# Fitting a nanobody to a bacterial TfoX N-terminal domain

This site on a bacterial TfoX N-terminal domain-containing protein poses a mixed chemical problem: a binder must cover nonpolar patches and pair with a strand edge while accommodating the charged side chains around them. All structures and binding changes here were computed, and none was measured.

Target: MAEPYLERLVTMVGGARPKTSRGVRLQCRHFFSGAALYANGTICASLTPVGFAVKLSQESRAALLRDGRGKPLRYFEGGPIKKEYVLLSAAVLAEPAAVRAFLRESIRYATSGRQTRPTRR

Starting nanobody: QVQLQESGGGLVQAGGSLRLSCAASGTISRIESTGWYRQAPGKEREFVATITSGGSTYYADSVKGRFTISRDNAKNTVYLQMNSLKPEDTAVYYCAVLSVEGTSTYTLEEYWGQGTQVTVSS

Predicted starting complex, target first:
Amino acid sequence: MAEPYLERLVTMVGGARPKTSRGVRLQCRHFFSGAALYANGTICASLTPVGFAVKLSQESRAALLRDGRGKPLRYFEGGPIKKEYVLLSAAVLAEPAAVRAFLRESIRYATSGRQTRPTRR
Amino acid sequence: QVQLQESGGGLVQAGGSLRLSCAASGTISRIESTGWYRQAPGKEREFVATITSGGSTYYADSVKGRFTISRDNAKNTVYLQMNSLKPEDTAVYYCAVLSVEGTSTYTLEEYWGQGTQVTVSS
Repeated sequence: MAEPYLERLVTMVGGARPKTSRGVRLQCRHFFSGAALYANGTICASLTPVGFAVKLSQESRAALLRDGRGKPLRYFEGGPIKKEYVLLSAAVLAEPAAVRAFLRESIRYATSGRQTRPTRR
Repeated sequence: QVQLQESGGGLVQAGGSLRLSCAASGTISRIESTGWYRQAPGKEREFVATITSGGSTYYADSVKGRFTISRDNAKNTVYLQMNSLKPEDTAVYYCAVLSVEGTSTYTLEEYWGQGTQVTVSS
């Protein structure tokens, strides 16, 4: 039975309320076999069959990978590691305050003006 | 468009209770969540509580067990029951609605109230 990833993502974002500034526009839309969150047109998070992943700085990703709160993201077995993302662990996802904090950080990172634009091709 | 009217703030002694109300009016589109936020002087606005369209509730750790968020769908009103109030709960409390628009791309729009002052004296 297919999961409605778009609706689940909207509910997750709605519960976390992660907006970091008044000028940031948040959108959720379908993204491959799941859904993604976009901040000012730049993708910052995804919810797909492999889990919930956030785009973060290299420093933040390294810390999460070191302490086990995150894992490398592959969208499918044998696929490439998506270096700008980290999969958040189930323990993190069970903590609403942690989800809010990581989404806020991801939105700030995505809207800093130094990110690769989504959908450039 | 959604317009929000907050009420129920005021001055209360520590240990007391207040109930805040957030009434929504105007074009009532799809509301995914309604939340309460607070801002003390010189501090960043912080999350207090939210209730989603599905009825799930979330609380900041600092208020968990003392505050309860609830919704009356018939009145389009969300409440924040604040019990066991402490001086550190003193702040302007804001209601905010997250509206969802669109069908294939959901645009998440926030609408904010003007705030209501809560002052807890020791």

Numbering runs sequentially along each chain, without an antibody scheme. Initially, the nanobody's CDR3 residues Tyr106 and Leu108 formed backbone hydrogen bonds with target Cys28 and Leu26. Each design was compared with the parent, meaning the best so far. Mutations always came in groups, so explanations are inferences.

## The strand edge and target Arg17

Leucine in place of Tyr106, with aspartate in place of Glu110, was predicted to stabilize the complex. Leu106 gave up a hydrogen bond to target Glu7 but still covered Leu6 and Val10. The shorter Asp110 kept the salt bridge to target Arg17 and added a hydrogen bond to Thr20. Both were carried forward.

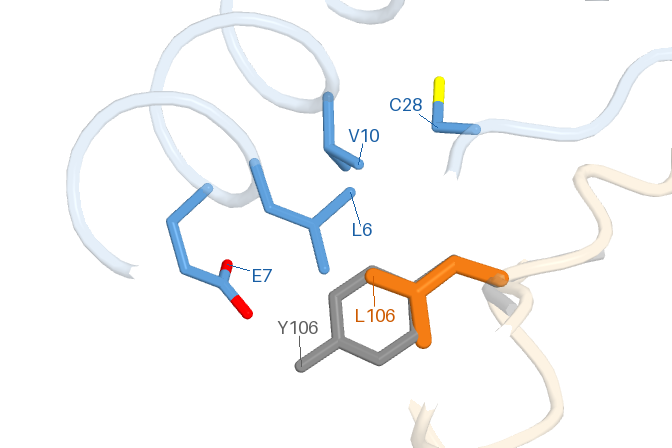
Leucine (orange) replacing Tyr106 (gray), near target Leu6, Glu7 and Val10 (blue). Dashes in these pictures mark polar contacts in a single prediction; the text follows the consensus of the predictions, so the two can differ.

Computed binding fell sharply with serine in place of Val100, glycine in place of Ser104 and leucine in place of Thr107. No reliable pose emerged. Leucine cannot reproduce threonine's side-chain hydrogen bond to target Gln27, and glycine may have loosened the loop.

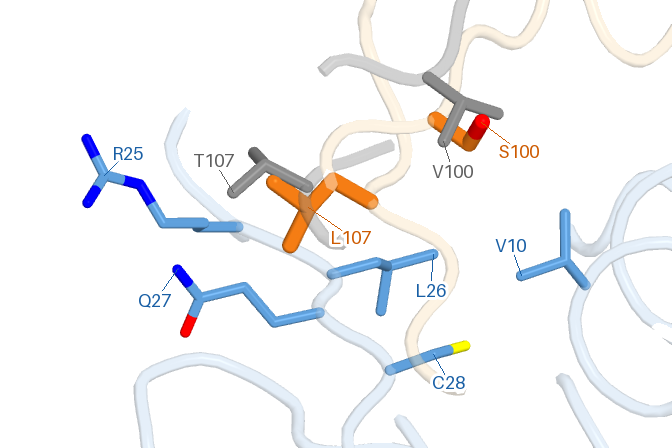
Leu107 and Ser100 overlaid on the parent's pose, near target Val10 and Gln27.

Aspartate in place of Tyr58, arginine in place of Glu101 and phenylalanine in place of Leu108 were together expected to help. Asp58 traded packing for a salt bridge to target Lys19, while Phe108 reached beyond target Val13 and Leu26 to Val10 and Cys28. Arg101 found no lasting partner. This design became the parent.

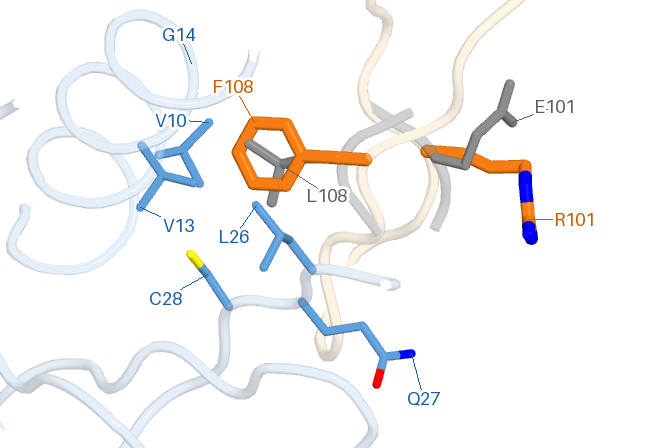
Phe108 and Arg101, with target Val10, Val13 and Leu26.

Asparagine in place of Leu98, plus leucine in place of Phe108, was predicted to destabilize the complex greatly. Asn98 no longer lay against target Arg17, Leu108 covered less surface, and binder Arg30 lost its salt bridge. A polar amide may suit arginine's hydrocarbon stem poorly.

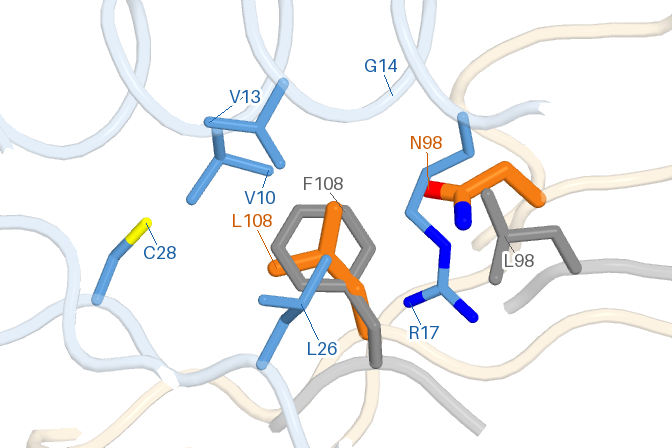
Leu108 and Asn98, with target Val13, Arg17 and Leu26.

With aspartate in place of Phe108 and leucine in place of Asp110, computed binding dropped steeply. The nanobody could not be placed with confidence. In the parent's pose, these mutations would push a charge against target Val13 and Leu26 and remove the salt bridge to Arg17.

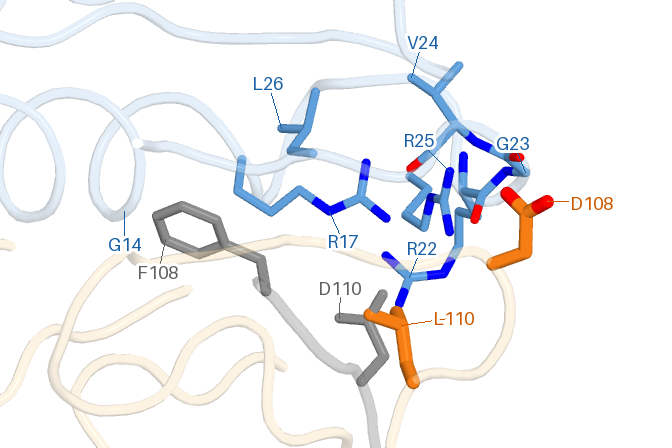
Asp108 and Leu110 overlaid on the parent's pose, near target Arg17 and Leu26.

Aspartate in place of Ser33 and alanine in place of Leu98 were expected to hurt badly. Ala98 only grazed target Arg17, where leucine had covered both it and Gly14. Asp33 formed no salt bridge to compensate.

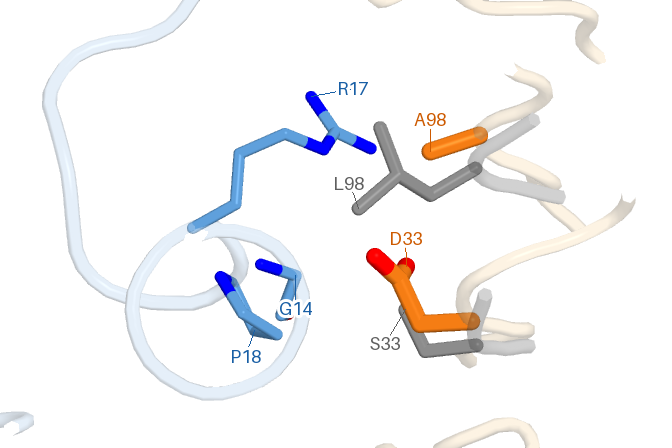
Ala98 and Asp33, with target Gly14, Arg17 and Pro18.

Aspartate in place of Thr105, with tyrosine in place of Leu106, lowered computed binding. Asp105 left target Gln27 for a salt bridge to Arg29, and Tyr106 regained the hydrogen bond to target Glu7. These apparent gains do not explain the decline.

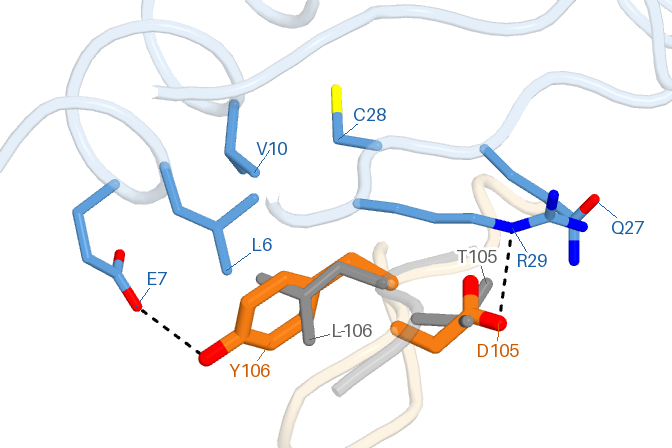
Tyr106 and Asp105, with target Glu7, Gln27 and Arg29.

A large destabilization was predicted for histidine in place of Thr52 and phenylalanine in place of Leu106. His52 gained a hydrogen bond to target Gly15's backbone, and Phe106 kept leucine's partners. The contacts offer no clear cause, although either ring may have fitted awkwardly.

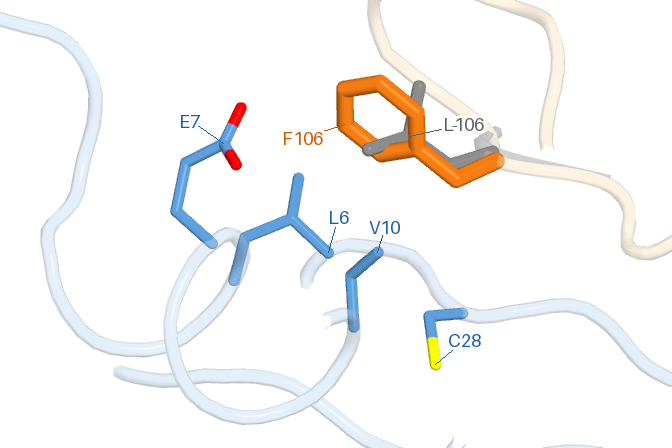
Phenylalanine replacing Leu106, near target Leu6 and Val10.

Alanine in place of Thr105, valine in place of Thr107 and glutamate in place of Asp110 sent computed binding far down. Ala105 shifted from target Gln27 to Arg29, while Glu110 still paired with target Arg17. Valine resembles threonine without its hydroxyl, and the lost hydrogen bond to target Gln27 may have contributed.

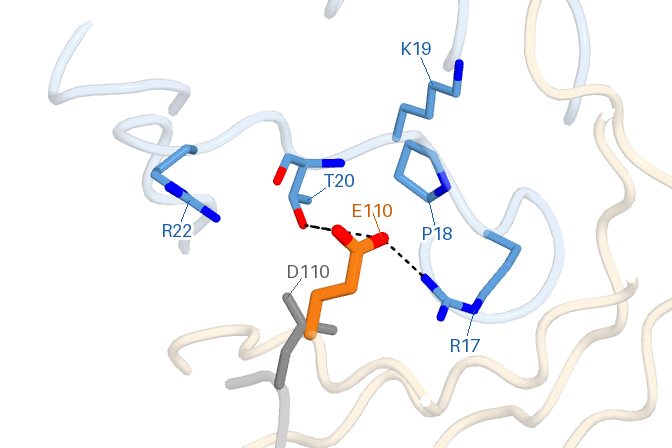
Glutamate replacing Asp110, near target Arg17 and Thr20.

Methionine in place of Ser33, alongside threonine in place of Phe108, was expected to hurt severely. The model gave no dependable pose. Threonine was plausibly too small and polar for the patch around target Val13 and Leu26, though methionine's bulk could also have interfered.

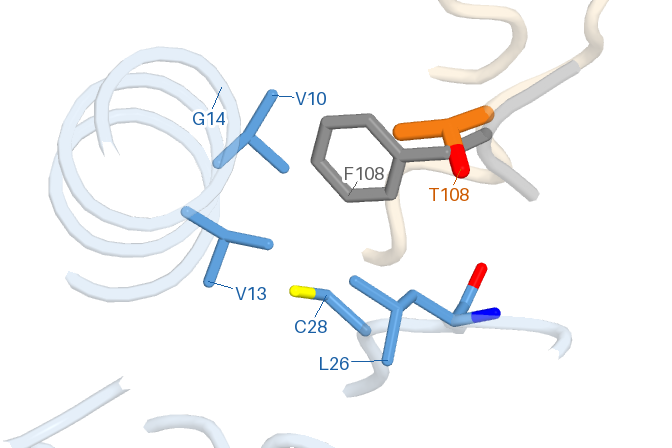
Thr108 overlaid on the parent's pose, near target Val13 and Leu26.

## The helix from target Glu7 to Gly15

Leucine in place of both Thr52 and Ser99 raised computed binding. Leu52 rested against target Gly15, which threonine had only brushed; glycine leaves room for a larger neighbour. Leu99 made no persistent target contact, so any contribution was probably indirect. Both entered the parent.

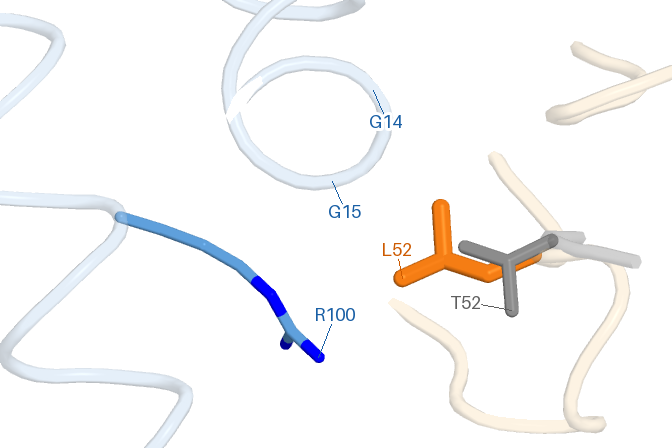
Leucine replacing Thr52, near target Gly14 and Gly15.

Glutamine in place of Leu52, with leucine in place of Phe108, was predicted to stabilize the complex. Gln52 exchanged packing for a hydrogen bond to target Thr11's backbone. Leu108 gave up target Val10 and Gly14 but retained Val13 and Leu26. This became the parent, suggesting that the earlier loss with Leu108 owed more to Asn98.

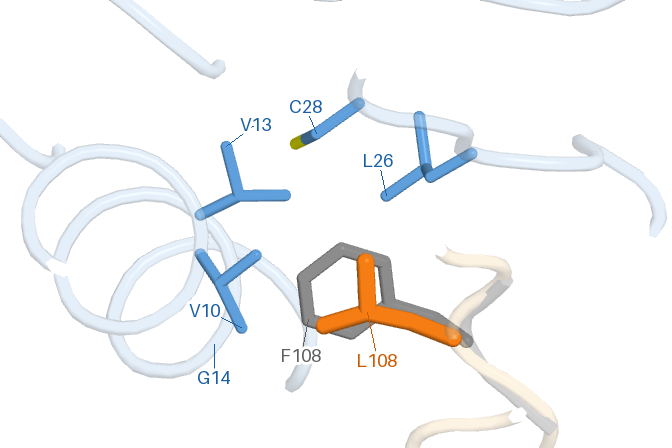
Leucine replacing Phe108, near target Val10, Val13 and Leu26.

Leucine in place of Arg30 and lysine in place of Glu32 were expected to hurt substantially. Lys32 took over Arg30's salt bridge to target Glu7, but the pose shifted and binder Phe47 left target Pro18 and Lys19. Where the positive charge sits may therefore matter.

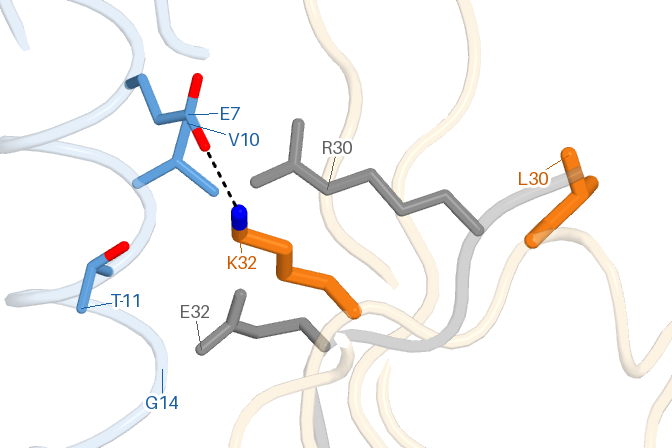
Lys32 and Leu30, with target Glu7 and Val10.

## The basic rim and the CDR3 contacts

Computed binding went far down with leucine in place of Glu32, tyrosine in place of Asp58 and tyrosine in place of Leu106. The parent's Asp58 by now formed salt bridges with target Arg100 and Arg104, which neutral tyrosine could not keep. Leu32's packing on target Val10 and Gly14, and Tyr106's hydrogen bond to target Glu7, apparently did not compensate.

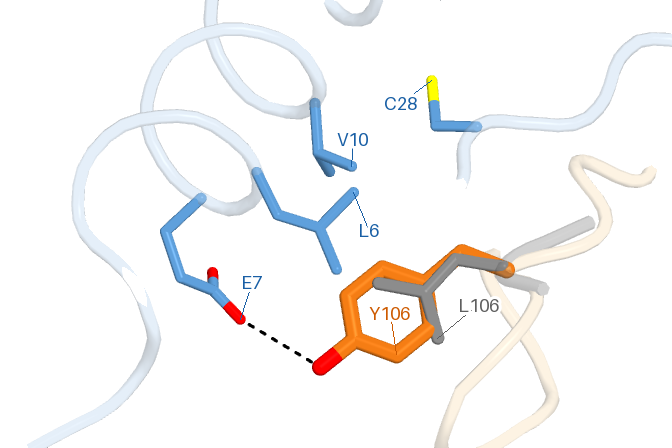
Tyrosine replacing Leu106, near target Leu6, Glu7 and Val10.

Valine in place of Asp58, serine in place of Thr105 and tyrosine in place of Glu109 were predicted to destabilize the complex strongly. Val58 forfeited the same salt bridges, and Ser105 lost threonine's packing and its hydrogen bond to target Arg29. Position 109 had no steady partner either way.

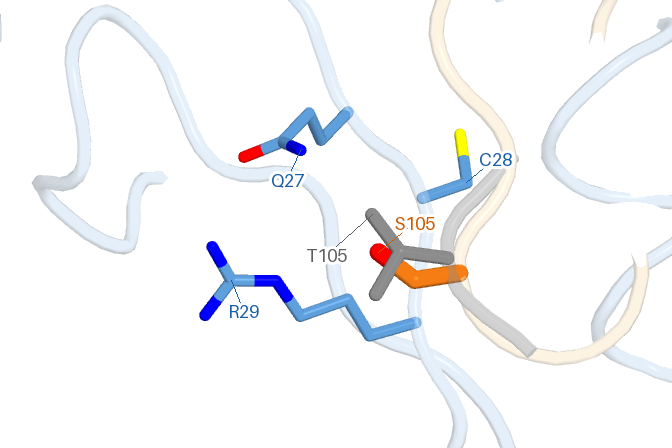
Serine replacing Thr105, near target Gln27 and Arg29.

Alanine in place of Ser104, with tryptophan in place of Asp110, was expected to hurt. Position 104 remained peripheral. Trp110 lay against target Arg17 and Pro18 and hydrogen-bonded to Ser21, perhaps only partly repaying the lost salt bridge.

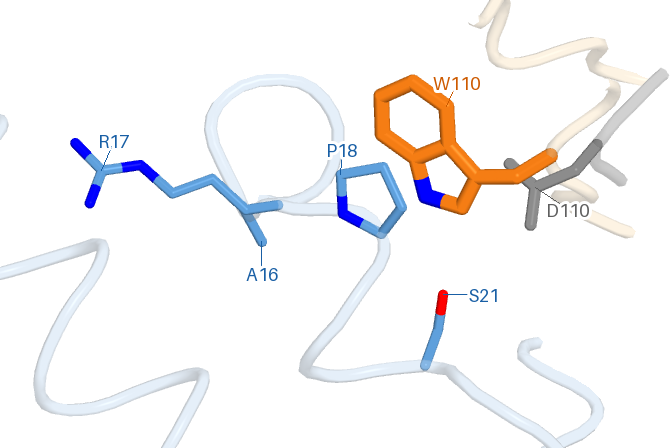
Tryptophan replacing Asp110, near target Arg17, Pro18 and Ser21.

Tyrosine in place of Asp58 and glutamate in place of Thr105 cut computed binding heavily. Tyr58 hydrogen-bonded to target Arg100, and Glu105 gained a salt bridge to target Arg29. Losing Asp58's charge pairing was again a plausible cause.

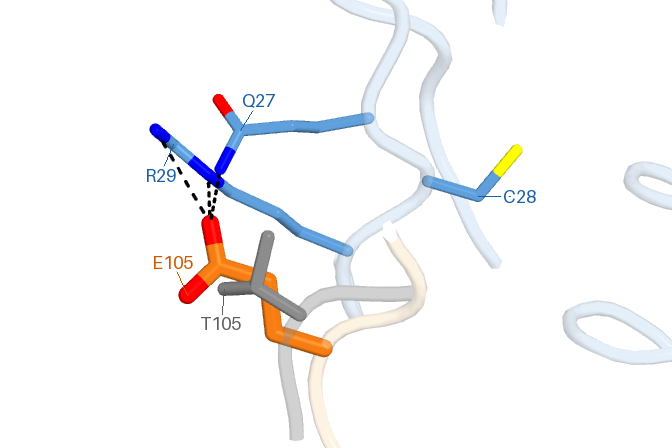
Glutamate replacing Thr105, near target Gln27 and Arg29.

Histidine in place of Gln52, plus threonine in place of Leu108, was predicted to destabilize the complex greatly. The binding pose was left uncertain. These mutations put at risk the hydrogen bond to target Thr11 and the nonpolar cover over target Val13 and Leu26.

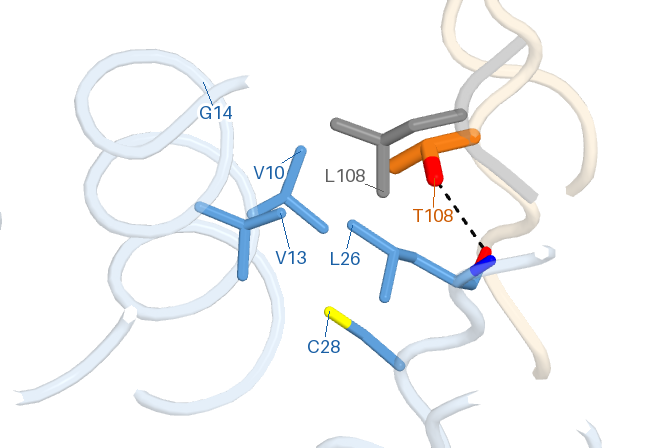
Threonine replacing Leu108, with target Val13 and Leu26.

## What the site wants

The best design was the one that introduced Gln52 and restored Leu108, and its predicted binding was far better than the starting nanobody's. It also carried Asp58, Leu99, Arg101, Leu106 and Asp110.

Final nanobody: QVQLQESGGGLVQAGGSLRLSCAASGTISRIESTGWYRQAPGKEREFVATIQSGGSTDYADSVKGRFTISRDNAKNTVYLQMNSLKPEDTAVYYCAVLLVRGTSTLTLEDYWGQGTQVTVSS

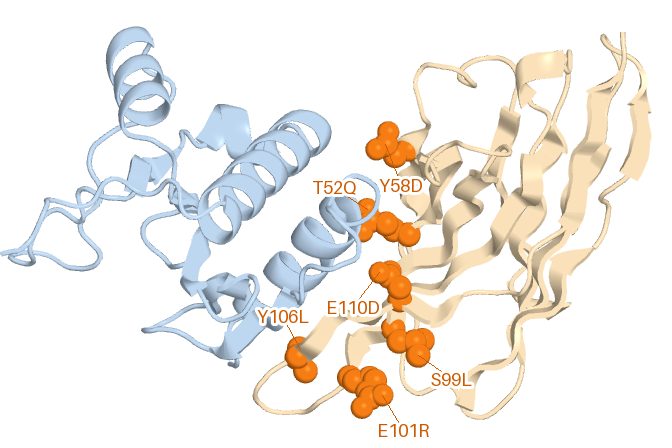
The final complex, with the target pale blue, the nanobody pale orange and changed side chains as orange spheres.

The predictions favored a CDR3 that paired its backbone with the target strand and laid nonpolar side chains against the adjacent helix: Leu98, Leu106, and leucine or phenylalanine at 108. Binder Thr105 and Thr107 supplied hydrogen bonds to target Arg29 and Gln27.

Around that core, they favored complementary polar groups: binder Asp110 against target Arg17, Asp58 against target Arg100 and Arg104, Arg30 against target Glu7, and Gln52 reaching target Thr11's backbone.

Although no mutation was tested alone, the predictions argued against small polar or charged residues at binder position 108, smaller or polar ones at 98, aromatic rings at 106 and histidine at 52. They also disfavored replacing Thr105 or Thr107, or removing the charges at 30, 58 and 110.